User: The target is the plasmid mobilization relaxosome protein MobC, from Pseudonocardiaceae. How does this 77-residue minibinder sit on it?

Target: MTTTRRRERLDGERRTERTGPIDWAPSELAVIEAAADARGQASTTFIAKAALAVASGRYRVTADAEGHGFNAEQVALLRQAVEQQMHLRRLLANATGSLNQLAAGANSGNPPTAAALDAARQYLLNQIAENDRVTALLLDLVDPE

Starting design: SLLTELLRAIVNPRPEKAIDAILSILRKMAEEEPDDPFYADLVEEVKRIVRESDTPEEKVFNVKTYLMSKLAEHLPQ

Predicted starting complex, target first:
């Protein structure tokens, strides 16, 4: 038998089908009953609607953000972070290109060693890869589809 | 909200004050969730990054990059 939702706790439903009984801690049930009473609903109706809203994604889709649970200001800040990461990517790519030109040639009167150039190049490529990873994660937060 | 304040601090264009603001906000977030070690762990890692980075610009870059990665992995959960 499942006692799911003990969310922690301390402390776990339909039209023609019935799920088994759910046990609650007294403080949990009081919170649920108060929420149902505030909406003018029976507790069983409230529980069923809340479970369906979560299962269907409606609660999280329609909260404060466009399906991500963030409000409009939070979305704007996350998009600003994406723009900053994209700008940084362009700077890193330009620096890598300049380093490749230096390594290829004779533009320096006192060139660094091949090992130092390889180390610097690898550092920049690693930073670009990390930048790409973070950008993708941020975009998934604000544009999951 | 504290998340909104944290995001504002992360995108703040004045890097010299950003780290102190970030640490202050993370400590408050850790206090709001004492049973969840996530934000307290972020505080300690930000402090380590600051100690190990050489210039103010590196400190800000490394802290912001680390936090964006961790927040993106943690949110939404």
């Amino acid at each position: 038998m499942t006692t799911t939702r003990r969310r922690e706790r301390l402390d776990g439903e339909r039209r023609t089908e019935r799920t088994g009984p759910i046990d609650w801690a007294p403080s949990e049930l009081a919170v649920i009953e108060a929420a149902a009473d505030a909406r003018g609903q029976a507790s069983t109706t409230f529980i069923a609607k809340a479970a369906l809203a979560v299962a269907s994604g409606r609660y999280r889709v329609t909260a404060d953000a466009e399906g991500h649970g963030f409000n409009a200001e939070q979305v704007a800040l996350l998009r600003q972070a994406v723009e900053q990461q994209m700008h940084l990517r362009r700077l890193l790519a330009n620096a890598t290109g300049s380093l490749n030109q230096l390594a290829a040639g004779a533009n320096s009167g006192n060139p660094p060693t091949a090992a130092a150039l390889d180390a610097a190049r690898q550092y920049l490529l690693n930073q670009i890869a990390e930048n790409d990873r973070v950008t993708a994660l941020l975009l998934d937060l604000v544009d999951p589809e | 909200s504290l998340l909104t304040e944290l995001l504002r601090a992360i995108v703040n264009p004045r890097p010299e004050k950003a780290i102190d603001a970030i640490l202050s906000i993370l400590r408050k977030m850790a206090e709001e969730e004492p049973d969840d070690p996530f934000y307290a762990d972020l505080v300690e890692e930000v402090k380590r990054i600051v100690r190990e980075s050489d210039t103010p610009e590196e400190k800000v870059f490394n802290v912001k990059t680390y936090l964006m990665s961790k927040l993106a992995e943690h949110l939404p959960q």

Advisor: It uses helices 1 and 4. On helix 1, L7 rests against target Q74, L77 and L78, and R8 forms a salt bridge with target E73. On helix 4, F61, M68 and A72 meet target L88, A81 and L137 respectively, while the binder's own E73 pairs with target R133. Structures and effects alike are computed, not measured, with each effect coming from a comparison of predicted interface scores.

User: What does V11→D + T65→S + A72→L do to the binder?

Advisor: Predicted affinity decreases sharply, and the variant has no reliable placement. V11 lay against target Q80 and A81, where burying a carboxylate is probably costly. Leucine at 72 may also crowd target L137, but the effects cannot be separated.

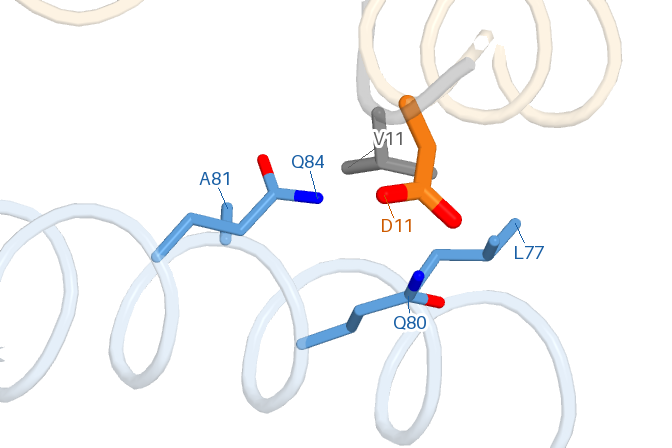
V11→D overlaid on the earlier pose near target Q80, A81 and Q84, with the old side chain gray, the new one orange and target residues blue. Only one of the repeated predictions is pictured each time, with dashes for its possible hydrogen bonds; the text follows the consensus of the predictions, so the two can differ.

User: And I10→M + V11→I + M68→Q?

Advisor: This variant is inferior by the score, and its pose is uncertain. The helix 1 changes stay hydrophobic, whereas glutamine puts a polar group where M68 met target A81 and Q85, making it a plausible cause.

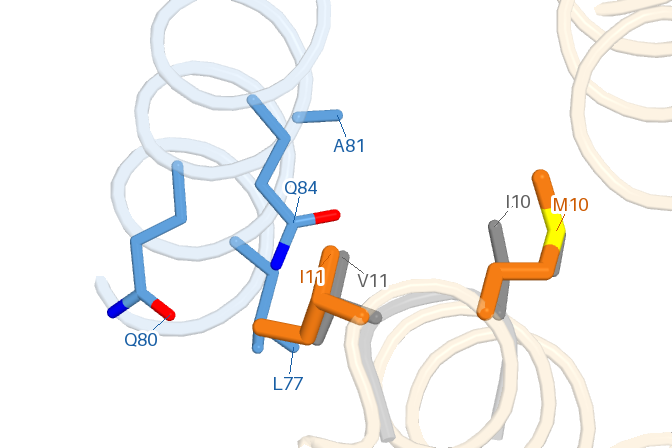
V11→I and I10→M with target L77, Q80, A81 and Q84.

User: What about R8→L + F61→A + E73→W?

Advisor: The predicted effect is strongly negative. No dependable pose emerges, perhaps because the changes remove the charges that paired with target E73 and R133, along with the ring that covered target L88.

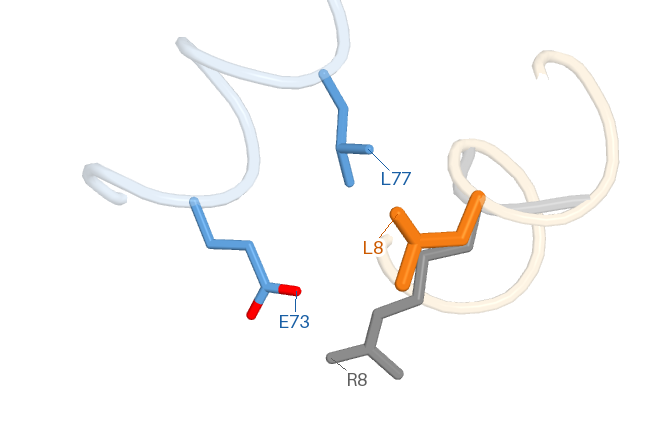
R8→L overlaid on the earlier pose, with target E73 and L77.

User: How does L7→V + A72→E + P76→F fare?

Advisor: It is predicted to be very damaging, leaving the binder's position unresolved. Valine may fall short of the target leucines that L7 reached, and glutamate brings a charge toward hydrophobic target L137. P76 only grazed target L141.

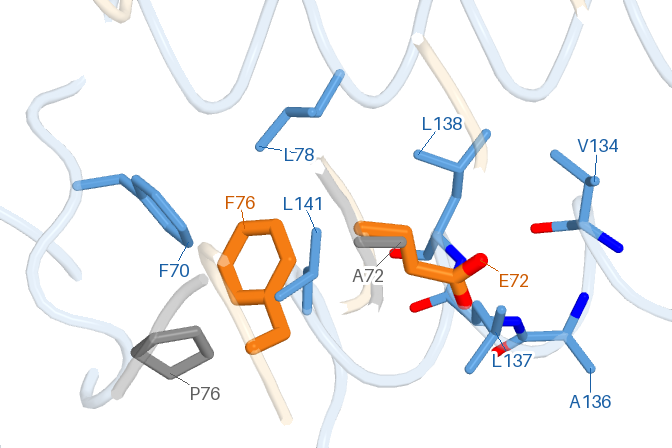
A72→E and P76→F overlaid on the earlier pose, near target F70, L137, L138 and L141.

User: What does R8→K do alone?

Advisor: It is predicted to be tolerated, with no real gain, so the starting design stays. Lysine keeps both the salt bridge to target E73 and the contact with target L77, suggesting that either long, positive side chain serves.

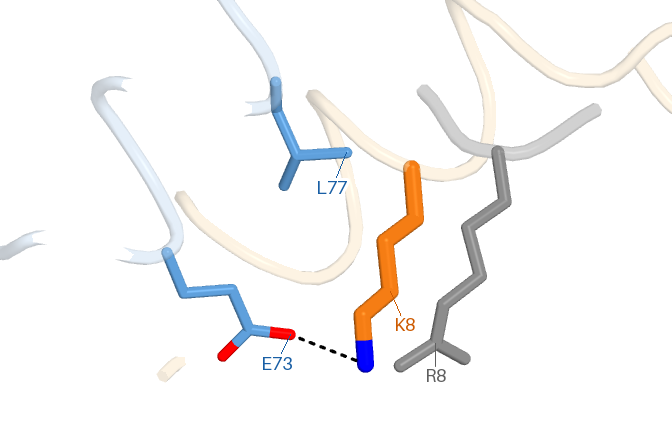
R8→K beside target E73 and L77.

User: And S1→D + V11→I + K64→Y?

Advisor: Predicted affinity increases, making this the best design so far. D1 retains the hydrogen bond to target Q74. I11 keeps valine's contacts, including a backbone hydrogen bond to target Q84, and its larger side chain also reaches target L77. On helix 4, K64 had no stable partner, but Y64 lies against target Q84 and hydrogen-bonds to it. Binder N12 also gains a hydrogen bond to target Q80. Fuller packing may explain the gain, though no single change can be credited.

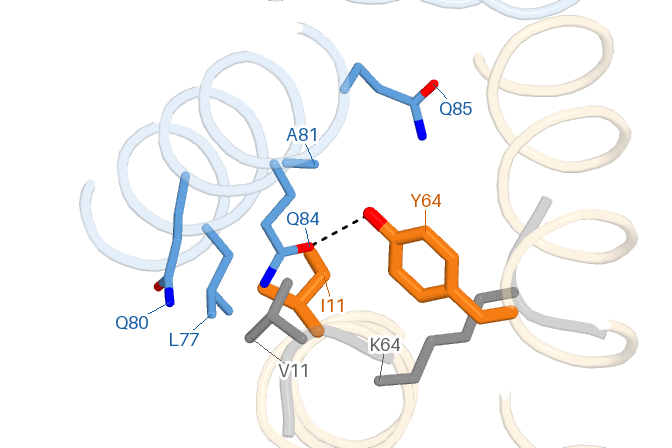
V11→I and K64→Y with target L77, Q80, A81, Q84 and Q85.

User: From there, what about F61→K + P76→Q + Q77→Y?

Advisor: The variant is far inferior by the score and cannot be placed reliably. F61, P76 and Q77 touched target L88, F70 and L141 respectively. As with the earlier alanine, losing the ring at 61 may matter, but neither variant isolates it.

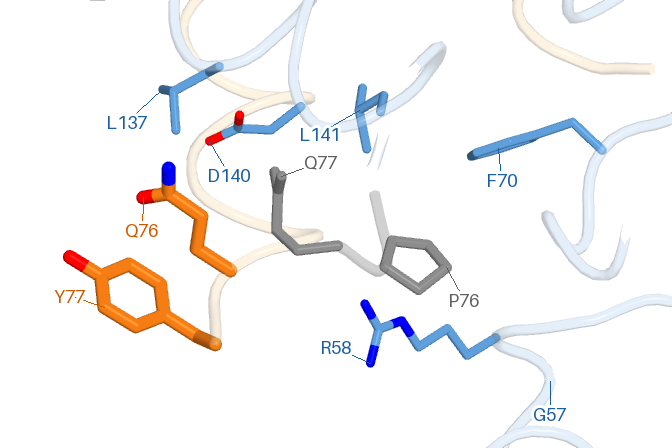
P76→Q and Q77→Y overlaid on the earlier pose, near target F70, L137 and L141.

User: What happens with D1→N + S69→Y + E73→Q?

Advisor: Predicted affinity decreases greatly, with no trustworthy pose. S69 hydrogen-bonded to target E130 and R133, where tyrosine may be too bulky, and neutral glutamine cannot keep binder E73's salt bridge to that arginine.

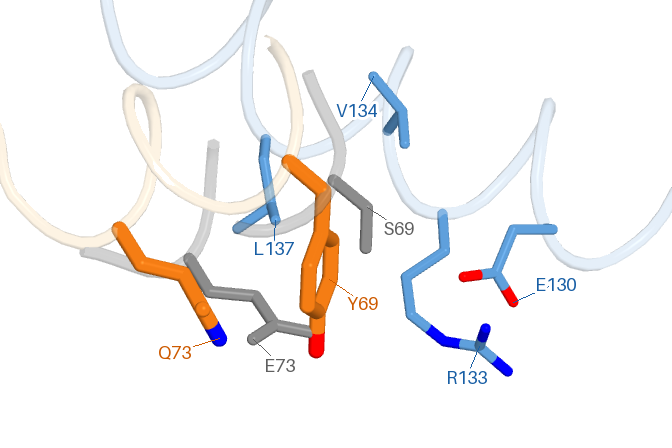
S69→Y and E73→Q with target E130, R133, V134 and L137.

User: And P76→A, at the end of helix 4?

Advisor: The predicted effect is positive, and the change is carried forward. Proline leaned on target F70, while alanine only brushes target L137 and L141. Elsewhere, binder Y64 gains a hydrogen bond to target Q85. Since alanine suits a helix better than proline, the benefit may come from the backbone.

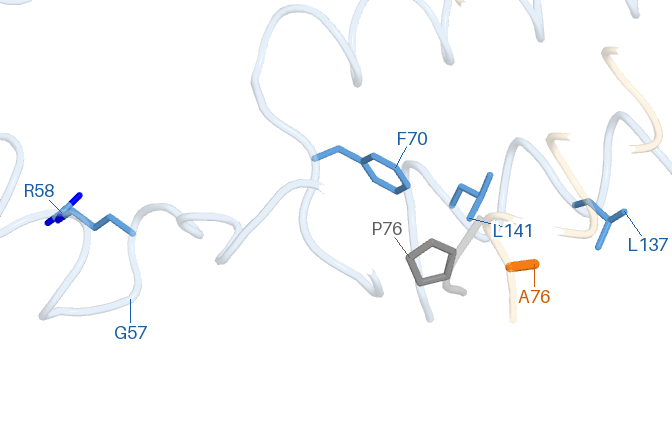
P76→A near target F70, L137 and L141.

User: How about T4→S + S24→D + D54→K?

Advisor: It is superior by the score and becomes the best design so far. S4 still touches target E73 but loses threonine's hydrogen bond to target Q74, while positions 24 and 54 have no lasting contact before or after. The binder shifts, bringing F61 against target Q127, Y64 against target Q85, and D1 near the like charge of target E73. Binder L7 leaves target Q74, and the hydrogen bonds from N12 to target Q80 and Y64 to target Q84 disappear. These mixed contacts do not clearly explain the gain.

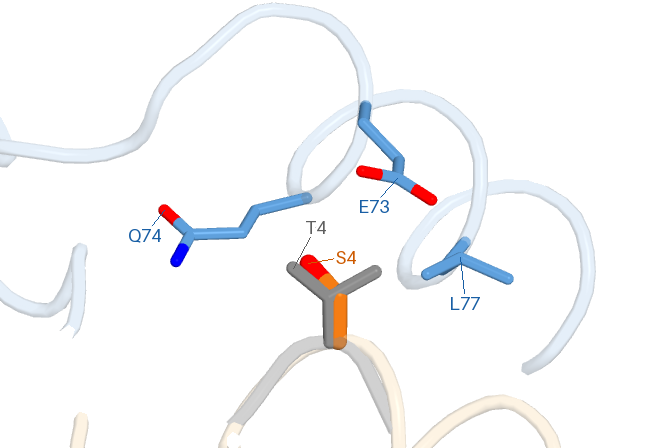
T4→S with target E73, Q74 and L77, the old binder overlaid on the new pose.

User: What about P15→D + K28→E + D41→N?

Advisor: Together they are predicted to be highly damaging, and the pose becomes uncertain. None of the original residues holds the target, so contacts offer no explanation. P15 sits in the loop after helix 1, where its rigidity might support the fold.

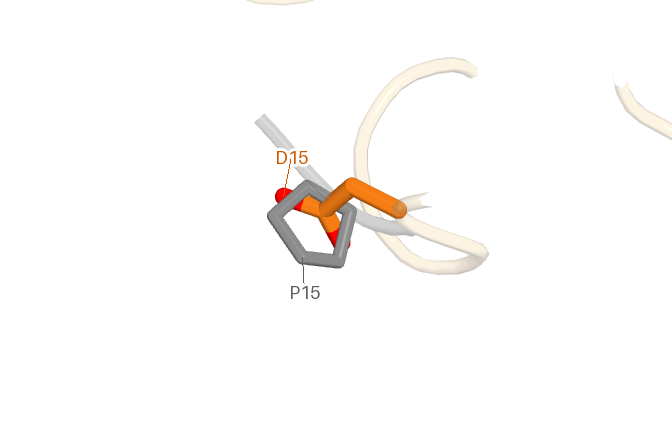
P15→D, with no target residue close enough to draw.

User: And A18→S + K28→E + E44→A?

Advisor: Predicted affinity is essentially unchanged, and the changes are not kept. These positions on helices 2 and 3 make no consistent target contact in either form.

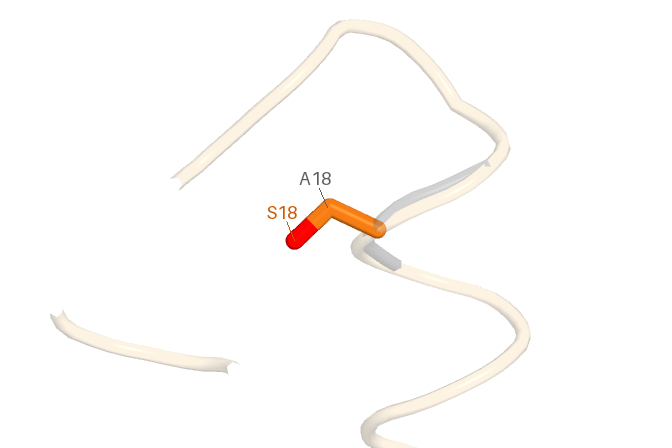
A18→S, the old binder overlaid on the new pose, with no target residue nearby.

User: What does K28→E do by itself?

Advisor: The predicted effect is neutral, so K28 stays. Neither side chain engages the target, and this charge reversal alone seems unable to explain the earlier large loss.

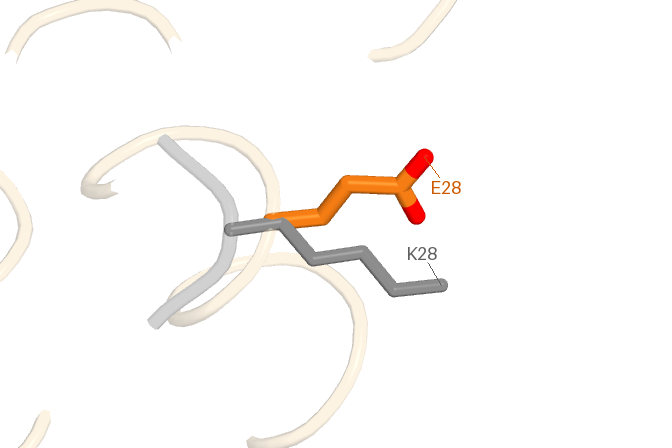
K28→E, with no target residue in drawing range.

User: How does L7→V + E32→Y + A72→I compare?

Advisor: Predicted affinity decreases. V7 keeps target L77 but loses L78, while I72 adds target V134 to alanine's partners, L137 and L138. In a shifted pose, binder Y32, E33 and L75 pick up target R58, Y59 and R60, but M68 loses target A81, V134 and L138. The new contacts apparently fail to repay the lost central packing.

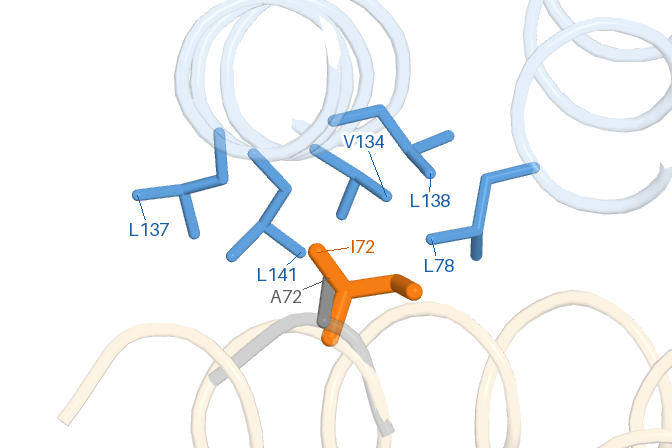
A72→I among target L78, V134, L137, L138 and L141.

User: And D41→N alone, on helix 3?

Advisor: It is level by the score and is not adopted. The pose moves, but neither residue settles against the target. With K28→E also tolerated, the earlier loss points to P15→D or to the combination.

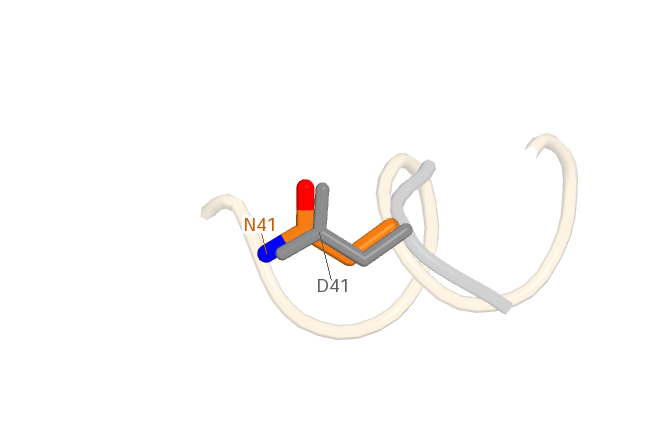
D41→N, with no target residue near enough to show.

User: What about L7→Y + H74→Y + Q77→I?

Advisor: The predicted effect is strongly negative, and no convincing pose is found. H74 and Q77 had no stable target partners, whereas L7 fitted against target L77 and L78. Tyrosine may be too large there, though the other changes could contribute.

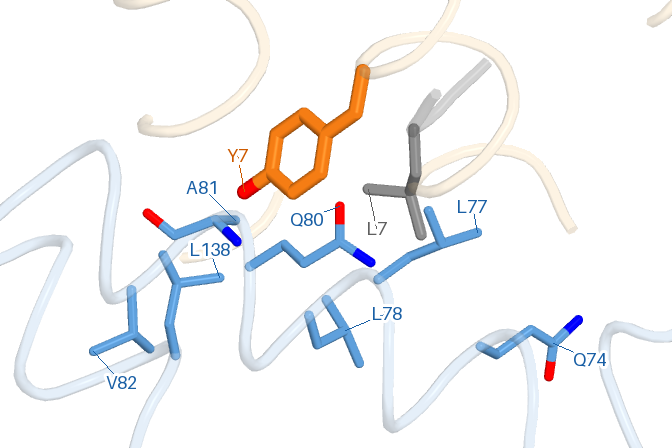
L7→Y overlaid on the earlier pose, near target Q74, L77, L78 and A81.

User: Which design is best overall?

Advisor: The one carrying S1→D + T4→S + V11→I + S24→D + D54→K + K64→Y + P76→A. It is far superior to the start by the score, and its interface is predicted with confidence.

Final design: DLLSELLRAIINPRPEKAIDAILDILRKMAEEEPDDPFYADLVEEVKRIVRESKTPEEKVFNVYTYLMSKLAEHLAQ

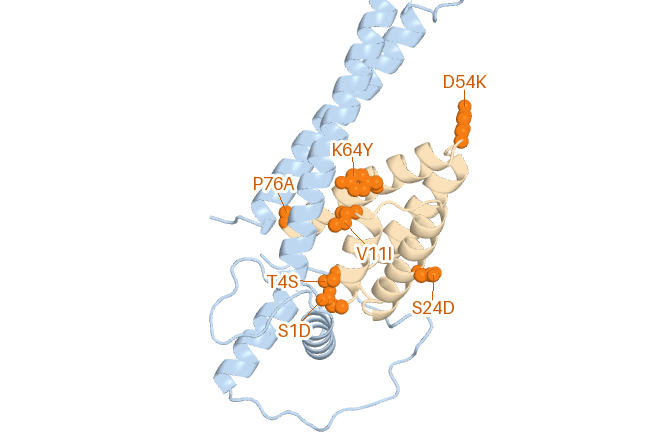
The final complex, with the target pale blue, the binder pale orange and side chains that differ from the start as orange spheres.

User: What does this target want from a binder?

Advisor: The predictions favor a closely fitted hydrophobic center. On helix 1, that means leucine at 7 against target L77 and L78, and isoleucine at 11 against target L77, Q80 and A81. On helix 4, they favor aromatic F61 on target L88 and L92, Y64 along target Q84 and Q85, and flexible M68 against target A81, V134 and L138. Small A72 fits beside target L137, and L75 covers target F70 and L141.

Around that center, they favor arginine or lysine at 8 for target E73, a small hydrogen-bonding residue at 69 for target E130 and R133, and an acidic residue at 73 for target R133. Alanine over proline at 76 is the only gain traced to a single change.

The warnings come from combined changes and are therefore tentative: avoid charged or polar replacements at 11, 61, 68 and 72, resizing L7, adding bulk at 69 or 72, removing the salt bridges, and replacing the loop proline at 15.